# Side-chain requirements of a nanobody against a YdhG-like protein

The target was a bacterial YdhG-like domain-containing protein, or possibly one domain of it: MSTFELKSDPKVKAVFDKYPEYVRDKMNRLRALVIETAEETPSVNVLEETLKWGEPSYITKNGSTLRMDWKAKTPEQYALFFQCSSRLVETFRIVFEEDFKFEGNRAIIFEMNQKLPIEQLKECIKATLTYHEVKHLMTLGI

The starting binder was a nanobody (VHH): DVQLVESGGGLVQPGGSLRLSCAASESVPSPYNMAWYRQGPGEQRELVAVILKNGDPLYADSVKGRFTISRDNAKNMVYLLMSNLRPEDTAVYYCNRLGRGPWGQGTQVTVSS

Structure prediction before any mutation:
């Protein structure tokens, strides 16, 4: 087996195509970061891209499901979503409080004109995609 | 960027105690979560303890019950009191804002009989 494989459900593209053009670029940027992070993470050999409740969702063997979405009700924001029962957002808030806006214990919220803190975001994504490997660590390996 | 200078390391026997200090420039903002890390010979840097901006501490399992982190925001100081030291605590200890670099020189702690 080669080192990395993306298994993408064709229906995910249809969801991205339905975003307004300005939003689509932002959502595709998030998608690219998730794929890049997975590709750069040695313990991640397969990344599954699928839909959960109509939202692009990213699944690894030993990770927690990562989701992303944009809603017309809040047109100026888009988000990454995390399992609220995990230690993910709780930990991200402790480590990266000044870098991100959080919603409850479930989301990182982005504004449309925000410059993304790429390195910090990739750390959050990595921790999510390897969650069950790192969940015993104080700050999830961050 | 804030400058952080670690001190207080040294040679100590097993079972001994040391207090490490982290001095910050006078512009160190009090709202940050602060941390101590350590790096042993040939090892990756690991997080040892965190002191949240509200004063609540968090500890790695390897040091719970032996180490105490504290802060004095008026003096821009963070401390790590290490008790019941073991040879495996031998490392260079670094103070930093949680999740940040670049790293300073650190302070060497050596636990040896």
């Amino acid at each position: 087996m080669s080192t990395f494989e993306l298994k993408s459900d064709p229906k995910v593209k249809a969801v991205f195509d339905k975003y307004p053009e300005y939003v689509r670029d932002k959502m595709n940027r998030l998608r690219a970061l998730v794929i890049e992070t997975a590709e750069e993470t040695p313990s991640v050999n397969v990344l599954e891209e699928t839909l959960k409740w109509g939202e692009p969702s990213y699944i690894t063997k030993n990770g927690s499901t990562l989701r992303m979405d944009w809603k017309a009700k809040t047109p100026e924001q888009y988000a990454l979503f995390f399992q609220c029962s995990s230690r993910l957002v709780e930990t991200f808030r402790i480590v990266f409080e000044e870098d991100f806006k959080f919603e409850g214990n479930r989301a990182i919220i982005f504004e449309m004109n925000q410059k993304l803190p790429i390195e910090q975001l990739k750390e959050c994504i990595k921790a999510t995609l390897t969650y069950h490997e790192v969940k015993h660590l104080m700050t999830l390996g961050i | 960027d804030v400058q952080l200078v670690e001190s207080g390391g040294g040679l100590v026997q097993p079972g001994g105690s040391l207090r490490l200090s982290c001095a910050a420039s006078e512009s160190v903002p009090s709202p940050y979560n602060m941390a101590w890390y350590r790096q042993g010979p040939g090892e990756q840097r690991e997080l040892v303890a965190v002191i949240l901006k509200n004063g609540d501490p968090l500890y790695a399992d390897s040091v719970k019950g032996r180490f105490t982190i504290s802060r004095d925001n008026a003096k821009n100081m963070v401390y790590l009191l290490m008790s019941n030291l073991r040879p495996e605590d031998t490392a260079v200890y670094y103070c930093n804002r949680l999740g940040r670099g670049p790293w300073g020189q650190g302070t060497q702690v050596t636990v040896s009989s």

Residues are numbered sequentially along each chain, not by an antibody scheme. The starting nanobody covered a site of mixed chemistry, where the target presented hydrophobic Ile94 and Val95 on a helix, acidic Glu97, Glu98 and Asp99 in the following loop, and Met138 and Thr139 in a loop near the end of the chain.

From the binder's complementarity-determining regions (CDRs), Lys53, Arg97 and Arg100 formed salt bridges with target Glu97, Glu98 and Asp99, respectively. Binder Asn33 hydrogen-bonded to the backbone of target Ile94, and binder Leu98 lay against Ile94 and Val95. In the nanobody framework, Leu47 rested on target Met138 and Thr139.

Each step made one change to the template, meaning the best design up to that point. All structures and shifts in binding were computational predictions, and none was checked by experiment.

## CDR3 and the acidic loop

The first step, G99L in CDR3, was expected to reduce affinity. Binder Gly99 had only grazed target Val95, and the leucine variant could not be placed on the target with confidence. A branched aliphatic side chain may have suited this spot poorly, but the contacts did not establish a cause. The starting design remained the template.

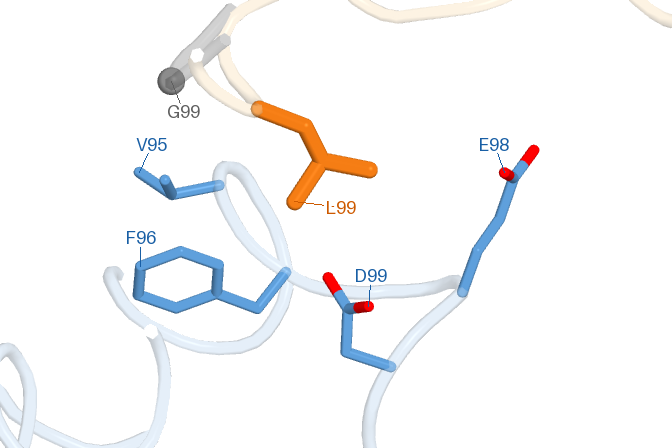
The G99L change, with the old binder residue in gray, the new one in orange, and target Val95, Phe96, Glu98 and Asp99 in blue. Only one of the repeated predictions is pictured each time, with dashes for its possible hydrogen bonds; the text goes by what most predictions agree on, which may be fewer bonds.

With R97N, also in CDR3, predicted affinity fell. Binder Arg97 had paired its positive charge with target Glu98, whereas asparagine is neutral and much shorter. No reliable arrangement of the complex emerged, so loss of the salt bridge was an inferred explanation. The change was discarded.

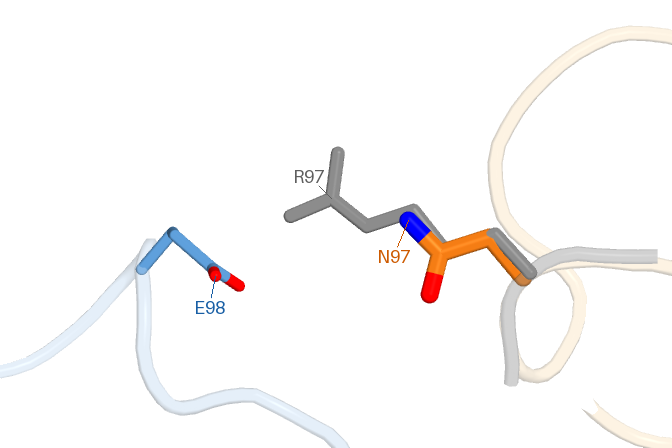
The R97N variant laid onto the earlier design's pose, beside target Glu98.

The R97V variant was predicted to bind more weakly than the template, and its position on the target was uncertain. Valine offers neither a charge nor a side-chain hydrogen bond to target Glu98. The losses with both a polar and a nonpolar replacement suggested that arginine's charge and reach mattered, and binder Arg97 stayed.

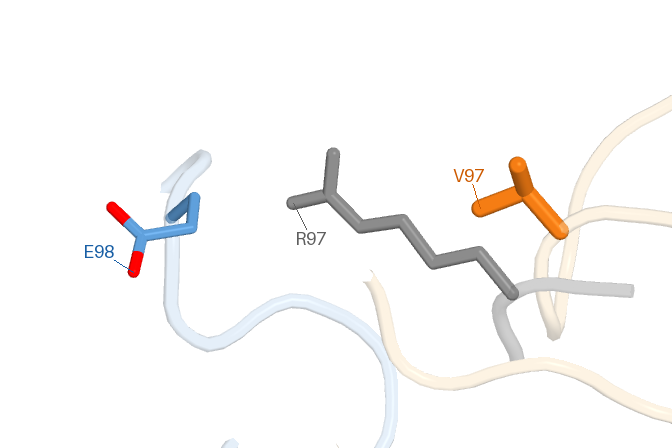
The R97V change next to target Glu98.

## CDR2 and its neighbours on the target

L58M in CDR2 had a positive predicted effect. Binder Leu58 had made only glancing contact with target Ile94 and Met138, while the new methionine settled against Met138. Methionine is unbranched, longer and more flexible than leucine, which probably let it fit this nonpolar neighbour more closely without adding much bulk. The L58M design became the template.

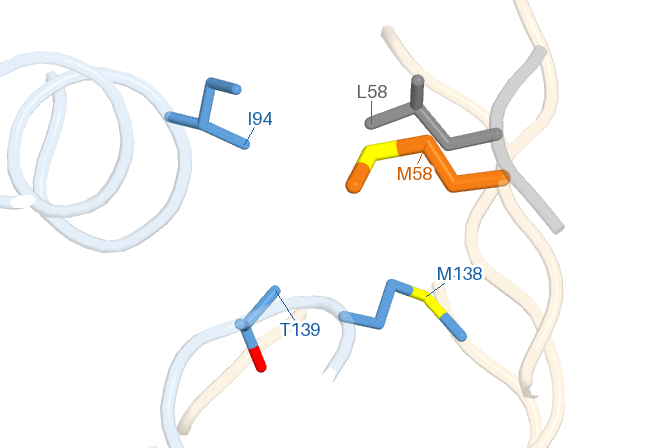
The L58M change with target Ile94, Met138 and Thr139.

Predicted affinity fell sharply with K53Y in CDR2. Binder Lys53 had formed a salt bridge with target Glu97, and the tyrosine variant gave no dependable model of the complex. The change put a rigid, neutral ring in place of a flexible cation beside an acidic loop, so lost charge, added bulk or both could have been responsible. Lysine was retained.

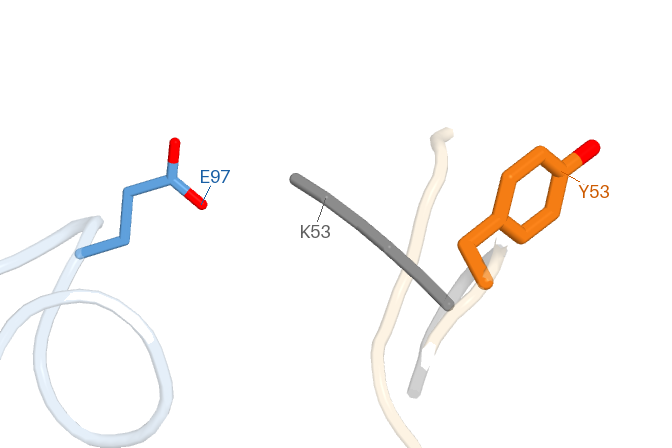
The K53Y change beside target Glu97.

Y59M left the modelled interaction about as strong as before. At this CDR2 position, tyrosine and methionine alike only brushed target Met138. The side chain appeared to sit at the rim of the interface, where exchanging a ring for a flexible chain mattered little. The template kept Tyr59.

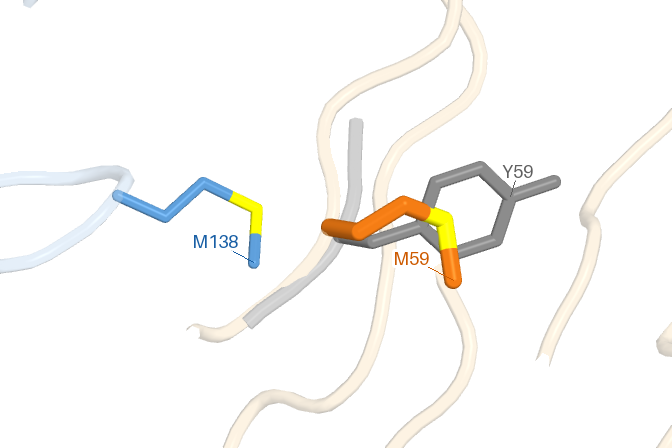
The Y59M change near target Met138.

The modelled interaction got weaker after L52G in CDR2, and the change was not kept. Binder Leu52 had touched target Ile94 only lightly, yet the glycine variant had no well-defined placement. So faint a contact did not readily explain the loss. Leucine may have shielded the nonpolar helix surface or helped CDR2 hold its shape, both roles that need a side chain of some size.

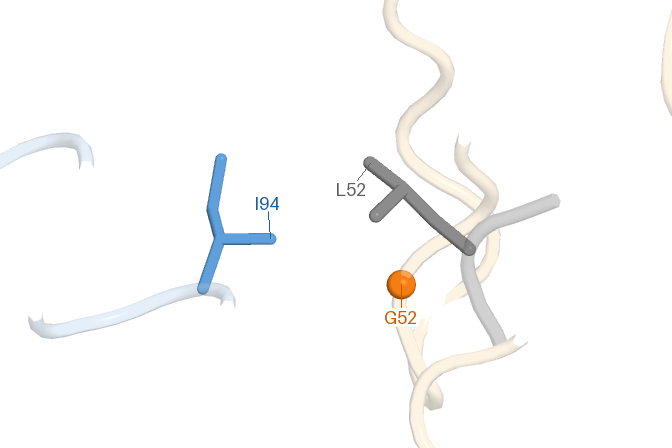
The L52G change alongside target Ile94.

## Around the hydrophobic helix and Met138

For L98W in CDR3, the predicted effect was negative. In the template, binder Leu98 nestled against target Ile94, Val95 and Thr139, but the tryptophan variant was too uncertain for contacts to be assigned. Both residues are hydrophobic, so the size and rigidity of the indole ring were the likelier problem. Leucine stayed in place.

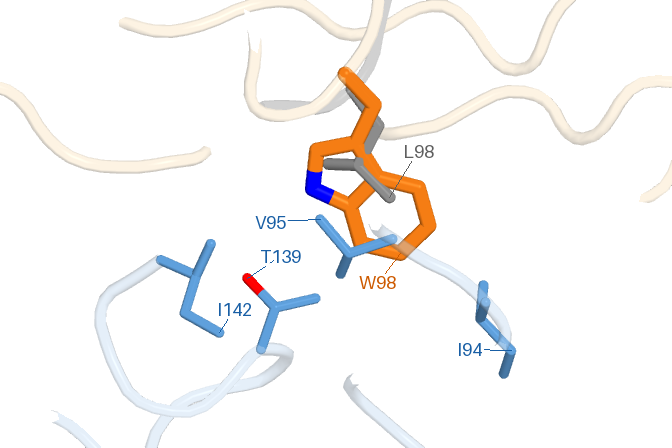
The L98W change among target Ile94, Val95, Thr139 and Ile142.

N33W in CDR1 was expected to reduce affinity greatly and was set aside. Binder Asn33 had made a hydrogen bond to the main chain of target Ile94, and no trustworthy binding geometry was found with tryptophan. A bond to backbone requires a close, well-aligned approach, which a compact amide can make and a large ring would probably obstruct.

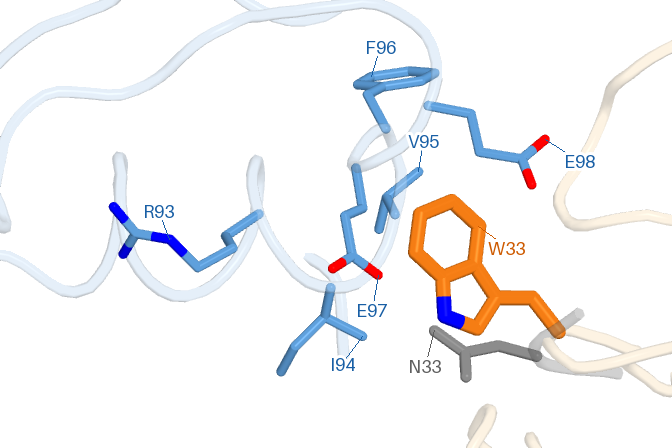
The N33W change with the target segment from Arg93 to Glu98.

The N33R variant was predicted to bind much more weakly. Although the target's acidic loop lay nearby, the extra positive charge yielded no convincing complex to replace the one with the hydrogen bond to target Ile94. Together with the tryptophan result, this suggested that binder position 33 needed a short polar group more than a complementary charge. Asparagine was kept.

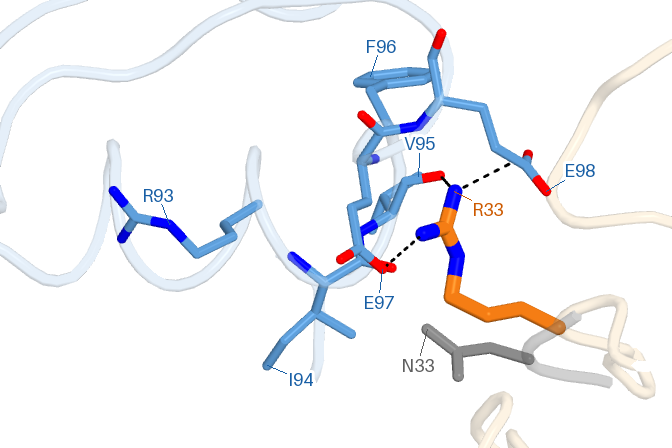
The N33R change with target Arg93, Ile94, Val95, Phe96, Glu97 and Glu98.

Predicted affinity was essentially unchanged by L98M in CDR3. Where binder Leu98 had contacted target Ile94, Val95 and Thr139, methionine kept only Val95, while binder Leu52 moved into firmer contact with Ile94. The gain may have offset the losses. Position 98 thus seemed to tolerate a flexible hydrophobic residue of about leucine's size, although the change was not carried forward.

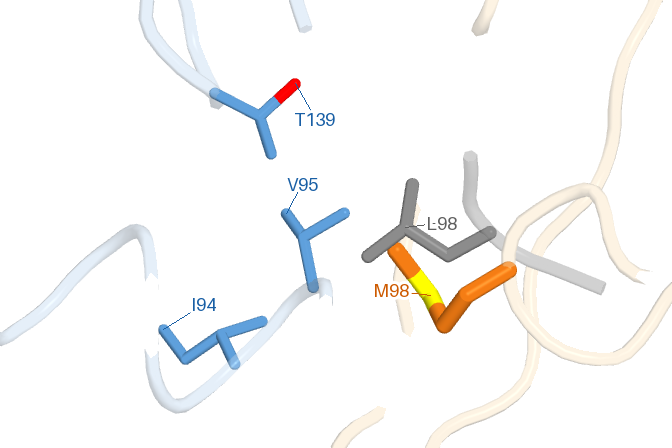
The L98M change against target Ile94, Val95 and Thr139.

M58W in CDR2 made the modelled interaction far weaker. Binder Met58 had rested on target Met138, and with tryptophan the nanobody could no longer be positioned reliably. Of the residues seen here, methionine fared best and tryptophan worst, implying that adaptable shape counted for more than hydrophobic area. The template retained Met58.

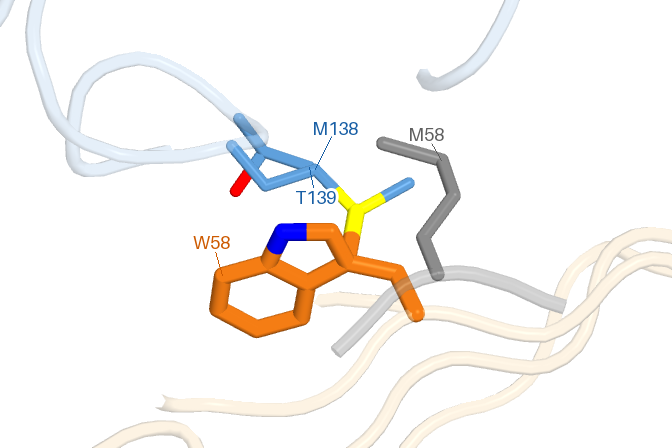
The M58W change near target Met138 and Thr139.

## CDR1, CDR3 and the edges of the site

P31H in CDR1 had a neutral predicted effect. Neither proline nor histidine made a persistent contact with the target, consistent with a position outside the binding surface. The template was left as it was.

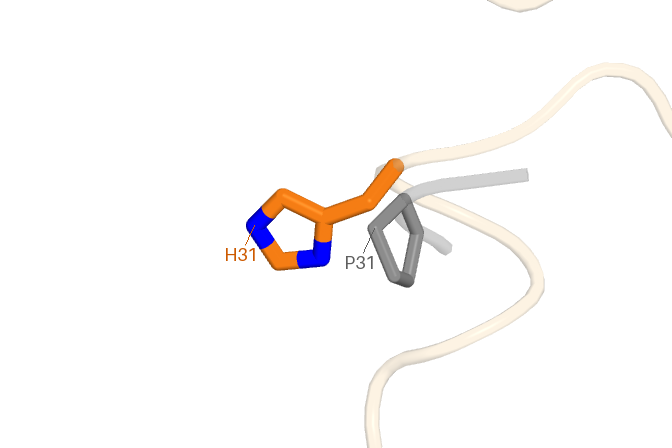
The P31H change, with no target residue close enough to be drawn.

With G99Y in CDR3, predicted affinity rose sharply. Binder Gly99 had scarcely reached target Val95, whereas tyrosine lay against Val95, Phe96, Gln120, Glu123 and Ile142. Elsewhere, binder Asn33 gained a backbone hydrogen bond and close packing with target Glu97, and binder Leu52 closed onto target Ile94.

The flat ring probably suited the hydrophobic target residues, while its hydroxyl would be compatible with the polar glutamine and glutamate. Since leucine here had lowered predicted affinity, albeit on an earlier template, the benefit seemed to depend on tyrosine's shape and chemistry rather than on added volume alone. This design, carrying Met58 and Tyr99, became the template.

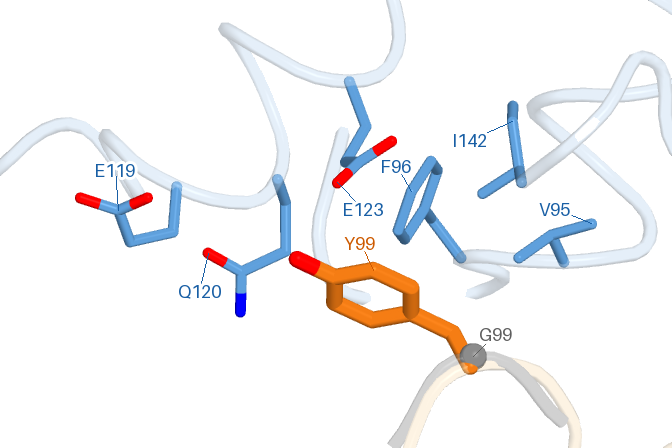
The G99Y change among target Val95, Phe96, Glu119, Gln120, Glu123 and Ile142.

R100H, at the next CDR3 position, was expected to reduce affinity. Binder Arg100 had formed a salt bridge with target Asp99, but histidine, shorter and mostly uncharged at neutral pH, found no lasting partner. Binder Arg97 also lost its bridge to target Glu98, and binder Tyr99 lost contact with target Ile142. The arginine at position 100 may therefore have anchored the surrounding loop, and it was retained.

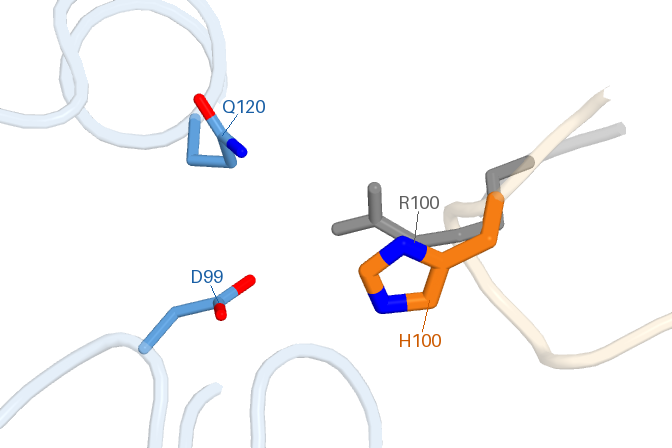
The R100H change with target Asp99 and Gln120.

## CDR2 at target Ile94

The predicted effect of L52A was strongly negative, and the template stood. Binder Leu52 now sat firmly against target Ile94, whereas alanine made no stable contact, presumably because a methyl group could not span the gap. Both truncations of this leucine had thus lowered predicted affinity. The larger loss here might have reflected its closer packing in the Tyr99 template, so it did not show that alanine was inherently less suitable than glycine.

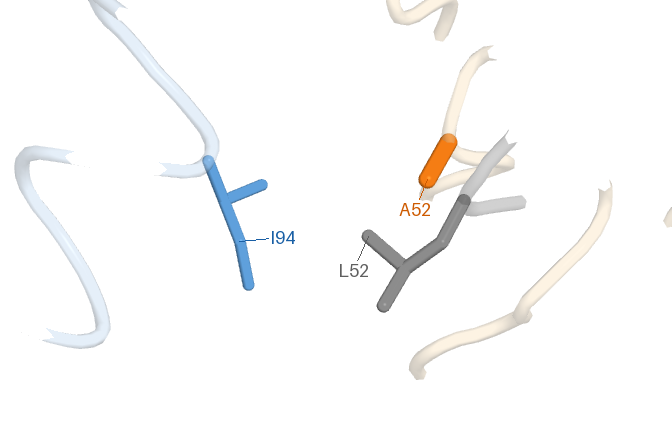
The L52A change beside target Ile94.

## The interface as a whole

The best design overall combined L58M and G99Y: DVQLVESGGGLVQPGGSLRLSCAASESVPSPYNMAWYRQGPGEQRELVAVILKNGDPMYADSVKGRFTISRDNAKNMVYLLMSNLRPEDTAVYYCNRLYRGPWGQGTQVTVSS

It was predicted to bind much more tightly than the starting nanobody, and its interface was modelled with moderate confidence. In that model, binder Val50 also lay against target Met138, and binder Arg97 bridged to both Glu97 and Glu98 of the target. The original salt bridge from binder Lys53 was no longer among the contacts.

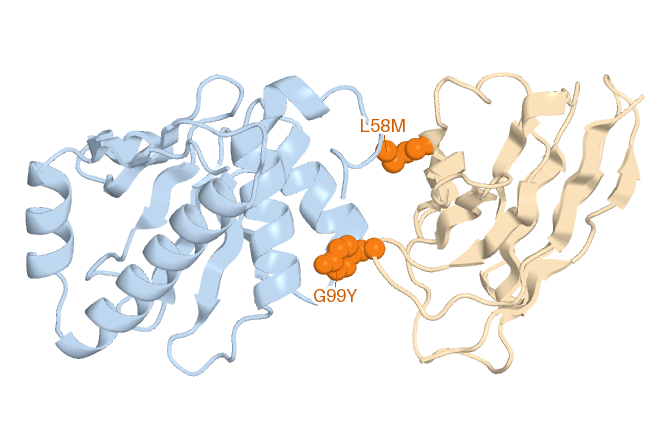
The whole final complex, with the target in pale blue, the binder in pale orange, and the side chains changed by L58M and G99Y as orange spheres.

The predictions favored well-fitted nonpolar contacts around target Ile94, Val95 and Phe96. The largest gain came from tyrosine at binder position 99, which also reached target Gln120, Glu123 and Ile142. Beside it, they favored leucine or methionine at binder position 98, leucine at 52, and a compact, hydrogen-bonding asparagine at 33. At target Met138, flexible methionine was preferred at binder position 58, supported by binder Leu47 and Val50, which were never varied.

Facing the target's acidic loop, the predictions favored long, positively charged side chains, namely binder Arg97 and Arg100. Binder Lys53 was preferred to tyrosine, although its final role was less clear. Binder positions 31 and 59 were indifferent to the changes tried. The changes to avoid, on this computed evidence, were removing those positive charges, shortening binder Leu52, and placing leucine at 99, arginine at 33, or tryptophan at 33, 58 or 98.